Engineer: The target is a DUF2835 domain-containing protein from Gammaproteobacteria, possibly one domain of it: MQKMRFSLSISTEQYQAYYQGAAKFVRVQTEDGRTLKFPASELQKYVSHEGIQGRFEIIFDDQHKLVRLDRL

The starting binder is a nanobody, numbered sequentially rather than by an antibody scheme: QVQLQQSGGGLVQAGGSLRLSCAASGRTSSVYWMGWFRQAPGKEREFVGGIDLVTGSTTYADSVRGRFTISRDDAKATVYLQMNSLKPEDTAVYYCATERPSDSDLEFVTPEIWGQGTQVTVSS

In silico complex, binder last:
């Protein structure tokens, strides 16, 4: 099990770009300095009038399967 | 199938500015992310900043935040690094890089396609 944390601050319009184009994945900078790619749909439950704002924790297994995504 | 051609760079006095360019060719429609990296003599290559080419969202290493700006020209398939307020510590070979296309659901982005590098030298 791996836990990664990242912050994200994108507008609603920026998030919608993932659904309007061919790209399915969001790319975020983890706090350890790497870039993590995962399905943009996993962030849908955090969308508000302000887009997606906050610090998140993503947990995935050794097979790189998503276990949980939480807003901290 | 994607090639990255860099341009810009050179010698500049401390406090000066330079703009680096990274032009993609080949199958550029699958390029969703671009990163800038640098390597100073005797040091490991370090991340400078990156751009999500879907949204235009940018991120920067702490050492360059507020001084460097990444932008793009989608019509030219080109990403730029505008470097302002340059310091001697910014002296390095600068590289742009992108990931190889992948449909994996979750993974770390690994820069696998690299530009040729361009020297930036900042004199005091």
């Amino acid at each position: 099990m791996q836990k990664m944390r990242f912050s994200l601050s994108i507008s609603t319009e920026q998030y919608q770009a993932y659904y309007q184009g061919a790209a399915k994945f969001v790319r975020v900078q983890t706090e350890d300095g790497r870039t993590l790619k995962f399905p943009a749909s996993e962030l849908q439950k955090y969308v508000s009038h302000e887009g997606i704002q906050g610090r998140f924790e993503i947990i995935f297994d050794d097979q790189h399967k998503l276990v949980r995504l939480d807003r901290l | 199938q994607v090639q990255l051609q860099q341009s810009g760079g050179g010698l500049v006095q401390a406090g000066g500015s330079l703009r680096l360019s990274c032009a993609a060719s080949g199958r550029t429609s699958s390029v969703y992310w671009m990163g800038w990296f640098r390597q100073a003599p005797g040091k490991e290559r370090e991340f400078v900043g990156g751009i999500d080419l879907v949204t235009g969202s940018t991120t920067y290493a702490d050492s360059v935040r507020g001084r460097f700006t990444i932008s793009r020209d989608d019509a030219k398939a080109t990403v730029y690094l505008q470097m302002n307020s340059l310091k001697p510590e910014d002296t390095a070979v600068y590289y742009c890089a992108t990931e190889r296309p992948s449909d994996s659901d979750l993974e770390f982005v690994t820069p696998e396609i690299w530009g040729q590098g361009t020297q930036v030298t900042v004199s005091s």

Where does it sit?

Analyst: Its CDR3 loop runs along the target's strand at Thr35 to Lys37, beside hydrophobic residues including Leu36, Phe38 and Phe60. CDR1 lies near the target's Ala23 and Arg27, and CDR2 meets the helix carrying Tyr18. All structures and outcomes here are computed, and none is confirmed by experiment.

Engineer: The binder's Asp105, in CDR3, only grazes the target's Phe25 and Lys37 to Pro39. What does Asp105Tyr do?

Analyst: Predicted binding is about level, so the starting design remains the parent. The tyrosine rests on the target's Pro39 and hydrogen-bonds to Glu42, but the binder's Ser104 and Leu106 lose contacts, which may cancel the benefit.

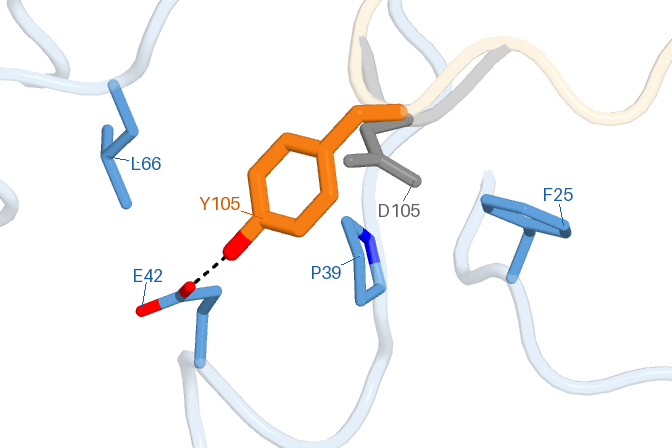
Asp105Tyr near the target's Pro39 and Glu42, with the old side chain gray, the new one orange and target residues blue. Throughout, dashed lines are the polar contacts of just the one model drawn; the discussion ignores those that don't recur across predictions.

Engineer: What about Tyr32Leu, Val54Leu, Thr59Asp and Phe108Val together? On the target, Tyr32 touches Ala23 and Arg27, Val54 touches Ala17 and Tyr18, Thr59 hydrogen-bonds to Gln29, and Phe108 lies against Met4, Arg34, Leu36 and Phe60.

Analyst: That is a far poorer predicted binder. Leu32 loses the target's Ala23, Val108 loses Leu36, and Leu54 and Asp59 hardly reach their partners. Packing thins in all three loops, so no single swap can be blamed.

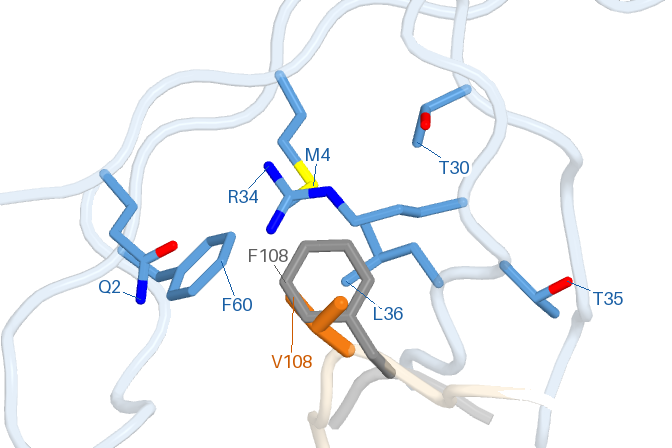
Phe108Val among the target's Met4, Arg34, Leu36 and Phe60.

Engineer: And Phe108Asn alone, replacing the ring on that Met4, Leu36 and Phe60 patch?

Analyst: Computed binding drops steeply, with no reliable placement of the binder. A small polar amide is probably a poor cover for so greasy a surface.

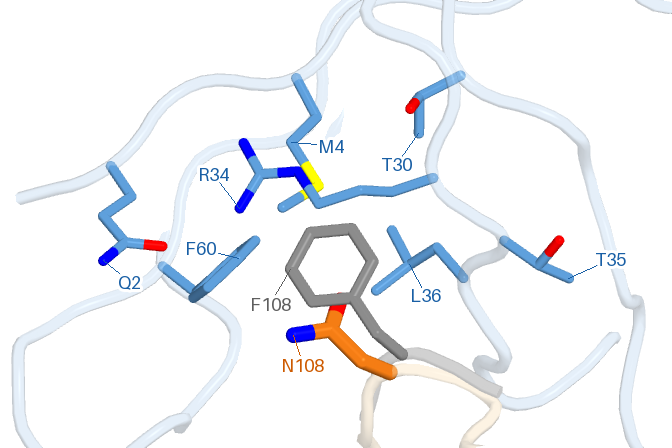
Phe108Asn with the target's Met4, Leu36 and Phe60.

Engineer: The binder's Val109 pairs its backbone with the target's Thr35 and leans on Thr35 and Arg27. How does Val109Gln fare?

Analyst: It is strongly disfavored by the calculation, and the pose becomes uncertain. Valine's branched shape suits an extended strand, and a flexible polar side chain may support that pairing less well.

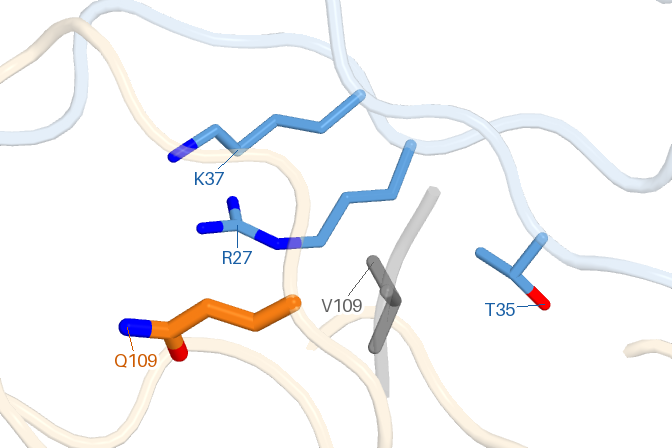
Val109Gln overlaid on the parent's pose, by the target's Arg27, Thr35 and Lys37.

Engineer: Phe108Gln puts a longer amide where the ring meets the target's Leu36 and Phe60. What happens?

Analyst: A large predicted loss, without a trustworthy pose. Neither amide substitutes for the ring, which suggests that the patch needs hydrophobic surface as well as reach.

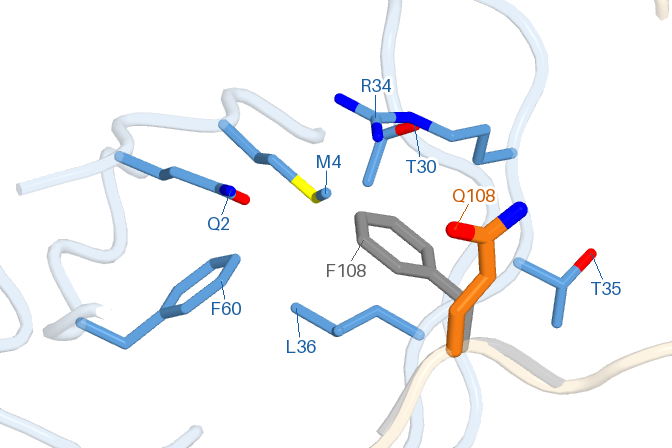
Phe108Gln with the target's Met4, Leu36 and Phe60.

Engineer: The binder's Asp103 just brushes the target's Phe25. What about Asp103Asn?

Analyst: The prediction hardly moves, and the parent stays. Asparagine makes the same glancing contact, so this charge seems to matter little.

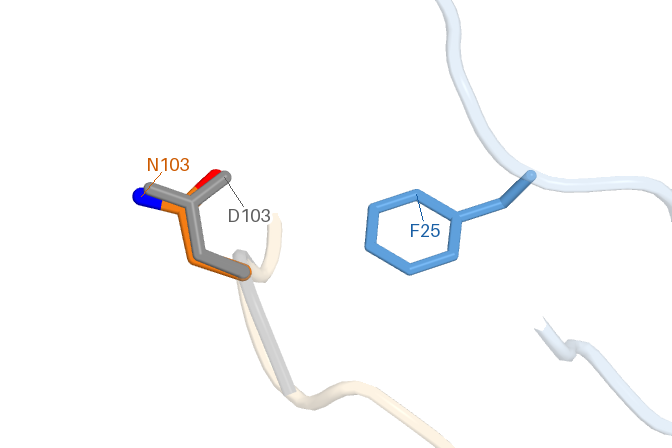
Asp103Asn beside the target's Phe25.

Engineer: Take Tyr32Pro, Asp52Ile, Ser104Gly and Phe108Gly. Tyr32 sits on the target's Ala23 and Arg27, Asp52 hydrogen-bonds to Tyr18, Ser104 has a backbone hydrogen bond to Lys37, and Phe108 covers the hydrophobic patch.

Analyst: Computed binding goes far down, and no dependable pose emerges. Removing the ring at 108 could be enough, though proline and glycine may also disturb the loops.

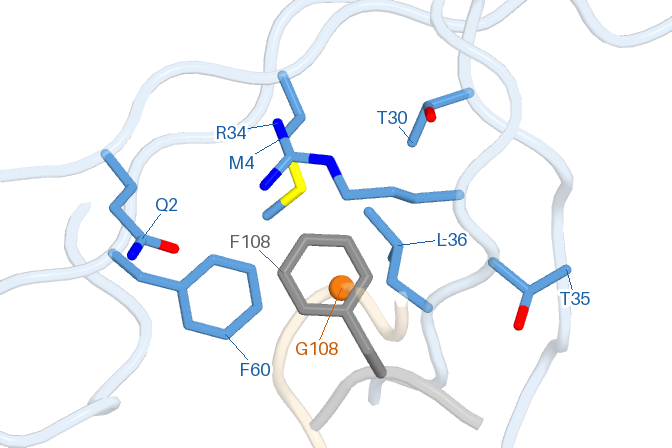
Phe108Gly with the target's Met4, Leu36 and Phe60.

Engineer: Ser102, in CDR3, has a backbone hydrogen bond to the target's Lys37. What does Ser102Met do?

Analyst: It gives a predicted gain and becomes the parent. Methionine lies against the target's Phe25 and Lys37, while the binder's Glu99 adds a salt bridge to Lys37. Covering an aromatic ring and lysine's hydrocarbon stem plausibly outweighs the backbone hydrogen bonds lost at 102 and 104.

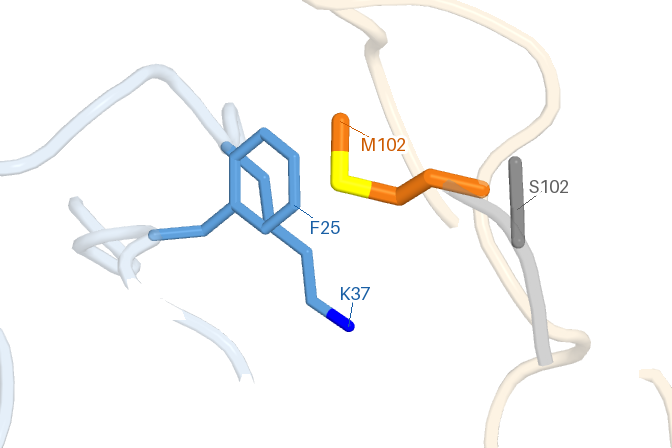
Ser102Met by the target's Phe25 and Lys37.

Engineer: With Met102 in place, Asp105 still only skims the target around Pro39. Does Asp105Tyr change anything?

Analyst: Computed binding stays much the same, and the swap is not kept. Tyrosine reaches the target's Pro39, Glu42 and Leu66, but the binder's Leu106 lets go of Leu66, apparently trading one contact for another.

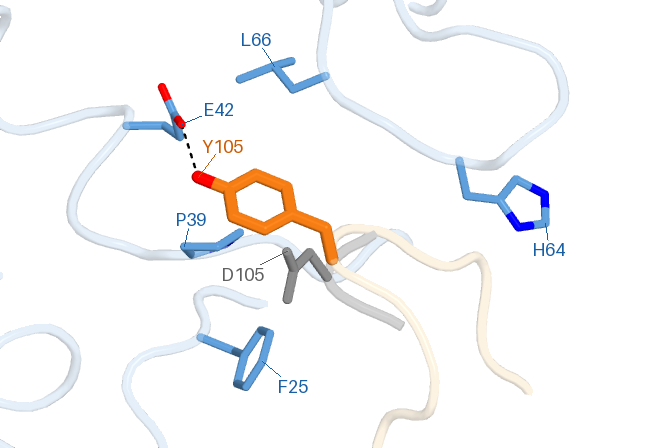
Asp105Tyr near the target's Pro39, Glu42 and Leu66.

Engineer: How about Asp52Glu, Thr55Pro, Ser104Thr and Val109Ile? Asp52 hydrogen-bonds to the target's Tyr18, Thr55 touches Gln14 and Tyr18, Ser104 grazes Phe25, and Val109 now rests on Thr35 and Lys37.

Analyst: The set is disfavored by the calculation. Yet Glu52 adds a salt bridge to the target's Arg27, Ile109 adds packing there, Pro55 keeps the old partners, and Thr104 stays peripheral. The contacts don't explain the loss.

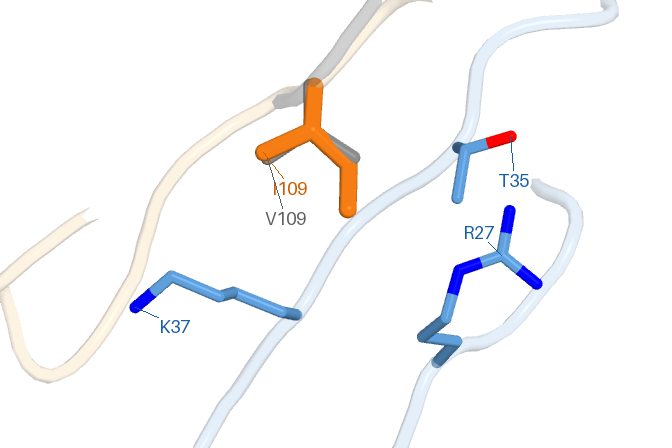
Val109Ile by the target's Arg27, Thr35 and Lys37.

Engineer: In this parent, CDR1's Tyr32 rests only on the target's Ala23. What about Tyr32Met?

Analyst: That is a better predicted binder, and the new parent. Methionine keeps Ala23 and also reaches the target's Tyr18, Phe25 and Lys37. Its flexible chain probably fits between them where a rigid ring cannot.

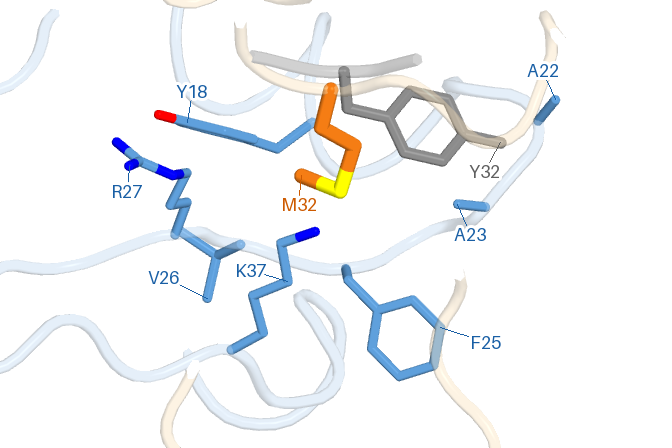
Tyr32Met among the target's Tyr18, Ala23, Phe25 and Lys37.

Engineer: With both methionines present, Asp105 lightly touches the target near Pro39 and Lys65. How does Asp105Tyr do here?

Analyst: There is no clear predicted change, so the parent stands. The hydrogen bond to the target's Glu42 appears, and the binder's Leu106 gains a backbone hydrogen bond to His64, but again cedes Leu66 to the tyrosine.

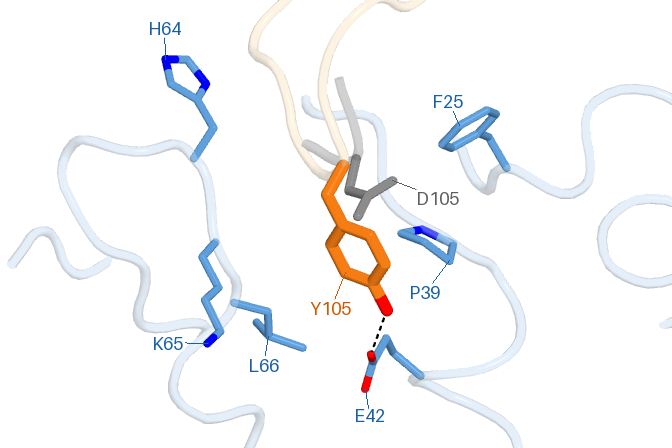
Asp105Tyr near the target's Pro39, Glu42, His64 and Leu66.

Engineer: Glu99, in CDR3, forms salt bridges with the target's Arg27 and Lys37. What does Glu99Trp do?

Analyst: Computed binding falls sharply, leaving the pose in doubt. Tryptophan likely strips those positive groups of their partner and crowds them too.

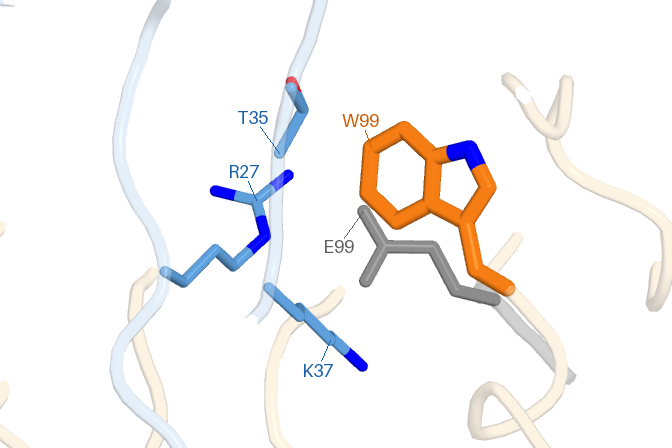
Glu99Trp overlaid on the parent's pose, by the target's Arg27 and Lys37.

Engineer: Consider Met32Ile, Asp105Leu, Phe108Trp and Val109Pro. Met32 nestles by the target's Tyr18 and Phe25, Asp105 skims Pro39, Phe108 covers Leu36 and Phe60, and Val109 pairs with Thr35.

Analyst: A heavy predicted loss, with no credible pose. Proline lacks the backbone NH used in strand pairing, making it a suspect, but the swaps can't be separated.

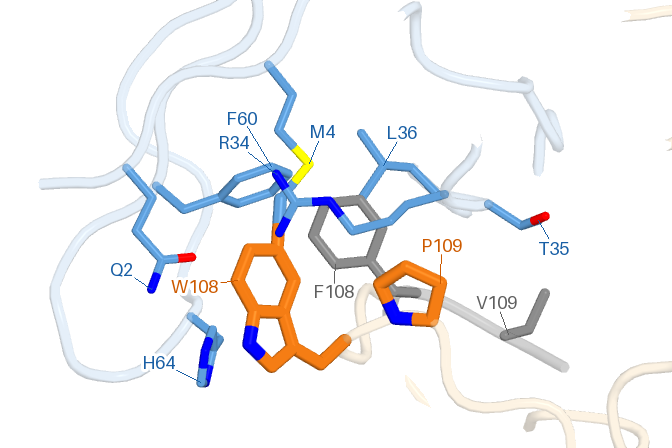
Phe108Trp and Val109Pro by the target's Met4, Thr35, Leu36 and Phe60.

Engineer: The binder's Leu106 sits among the target's Leu36, Phe38, Ile58, Phe60, His64 and Leu66. And Leu106Glu?

Analyst: It is a much poorer predicted binder, with no settled pose. Burying a carboxylate in that oily pocket would probably cost water contacts that nothing replaces.

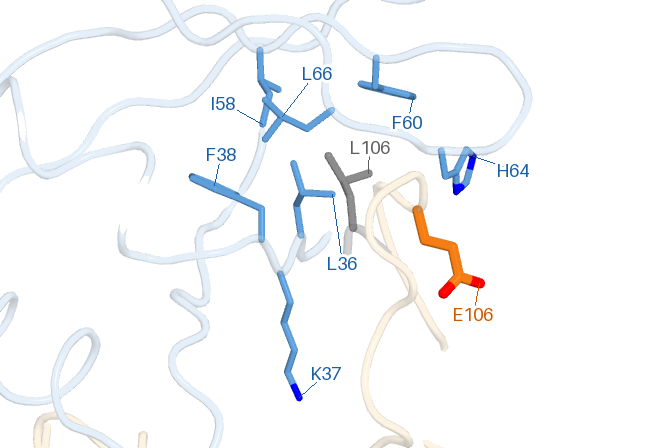
Leu106Glu overlaid on the parent's pose, among the target's Leu36, Phe38, Ile58 and Phe60.

Engineer: CDR1's Ser29 grazes the target's Ala22. What about Ser29Phe?

Analyst: The calculation is indifferent, and the parent stays. The ring does settle on Ala22, but such a small edge contact seems to add little.

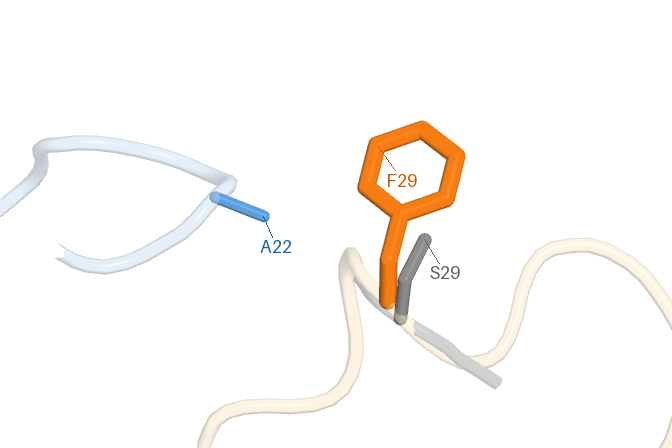
Ser29Phe beside the target's Ala22.

Engineer: What of Ser29Ala, Leu106Ile, Phe108Met and Val109Ala? Ser29 is near the target's Ala22, Leu106 fills the pocket, Phe108 reaches Phe60, and Val109 lies on Thr35 and Lys37.

Analyst: Computed binding goes down a long way. Ala29 stays marginal and Ala109 keeps the backbone pairing, but Ile106 loses the target's Leu66 and Met108 loses Phe60. Shape may matter as well as hydrophobicity, though no swap is isolated.

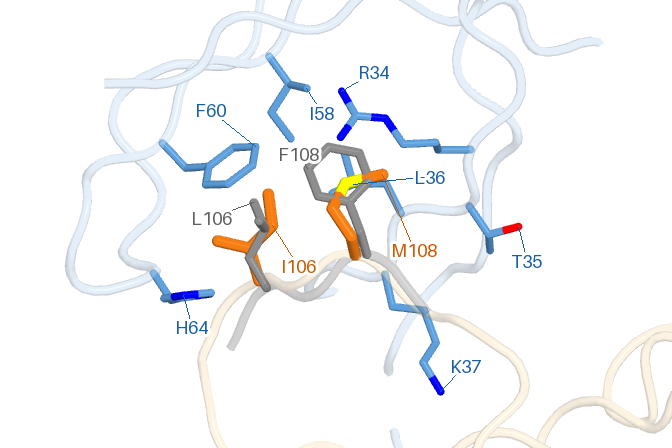
Leu106Ile and Phe108Met by the target's Leu36, Ile58, Phe60 and His64.

Engineer: And Ser29Phe, Thr55Ile, Ser104Arg and Asp105Tyr? Thr55 touches the target's Gln14 and Tyr18, while Ser29, Ser104 and Asp105 only brush Ala22, Phe25 and the Pro39 area respectively.

Analyst: The combination is favored by the calculation and is carried forward. Phe29 hardly touches the target, Ile55 keeps the same partners, Arg104 rests on His64, and Tyr105 meets Pro39, Glu42 and Leu66. Ser29Phe and Asp105Tyr were each neutral alone, so the gain may come from the other swaps or from their combined effect.

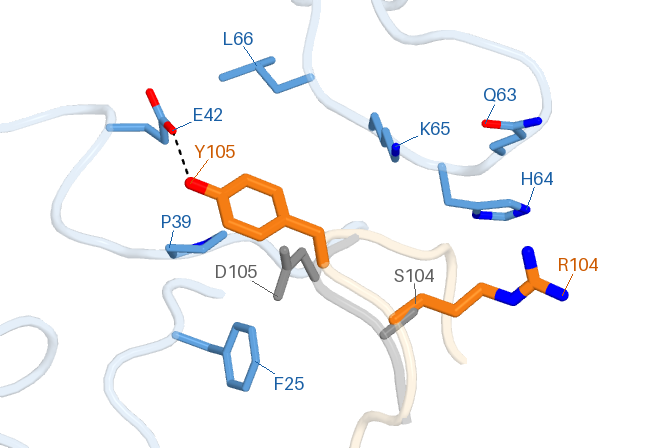
Asp105Tyr and Ser104Arg near the target's Pro39, Glu42, His64 and Leu66.

Engineer: Which design is best overall?

Analyst: That one, carrying Ser29Phe, Tyr32Met, Thr55Ile, Ser102Met, Ser104Arg and Asp105Tyr. It is a far better predicted binder than the start, with a confidently modelled interface: QVQLQQSGGGLVQAGGSLRLSCAASGRTFSVMWMGWFRQAPGKEREFVGGIDLVIGSTTYADSVRGRFTISRDDAKATVYLQMNSLKPEDTAVYYCATERPMDRYLEFVTPEIWGQGTQVTVSS

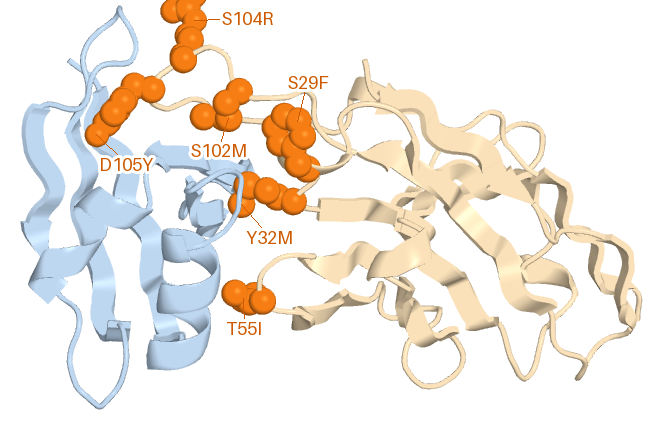
The final complex, with the target pale blue, the binder pale orange and side chains changed from the start as orange spheres.

Engineer: So what does this target want?

Analyst: The predictions favor a CDR3 with Leu106 in the hydrophobic pocket, Phe108 over the target's Met4, Leu36 and Phe60, and Glu99 facing Arg27 and Lys37. The binder's Glu107 and Val109 pair their backbones with the target's Lys37 and Thr35. Flexible, hydrophobic methionines at binder positions 32 and 102, around the target's Phe25 and Lys37, give the clearest computed gains. Ile55, Arg104 and Tyr105 have support only within a group, and single swaps at 29, 103 and 105 change little. The calculation argues against charge at 106, polar amides at 108 or 109, and a bulky aromatic in place of the acid at 99.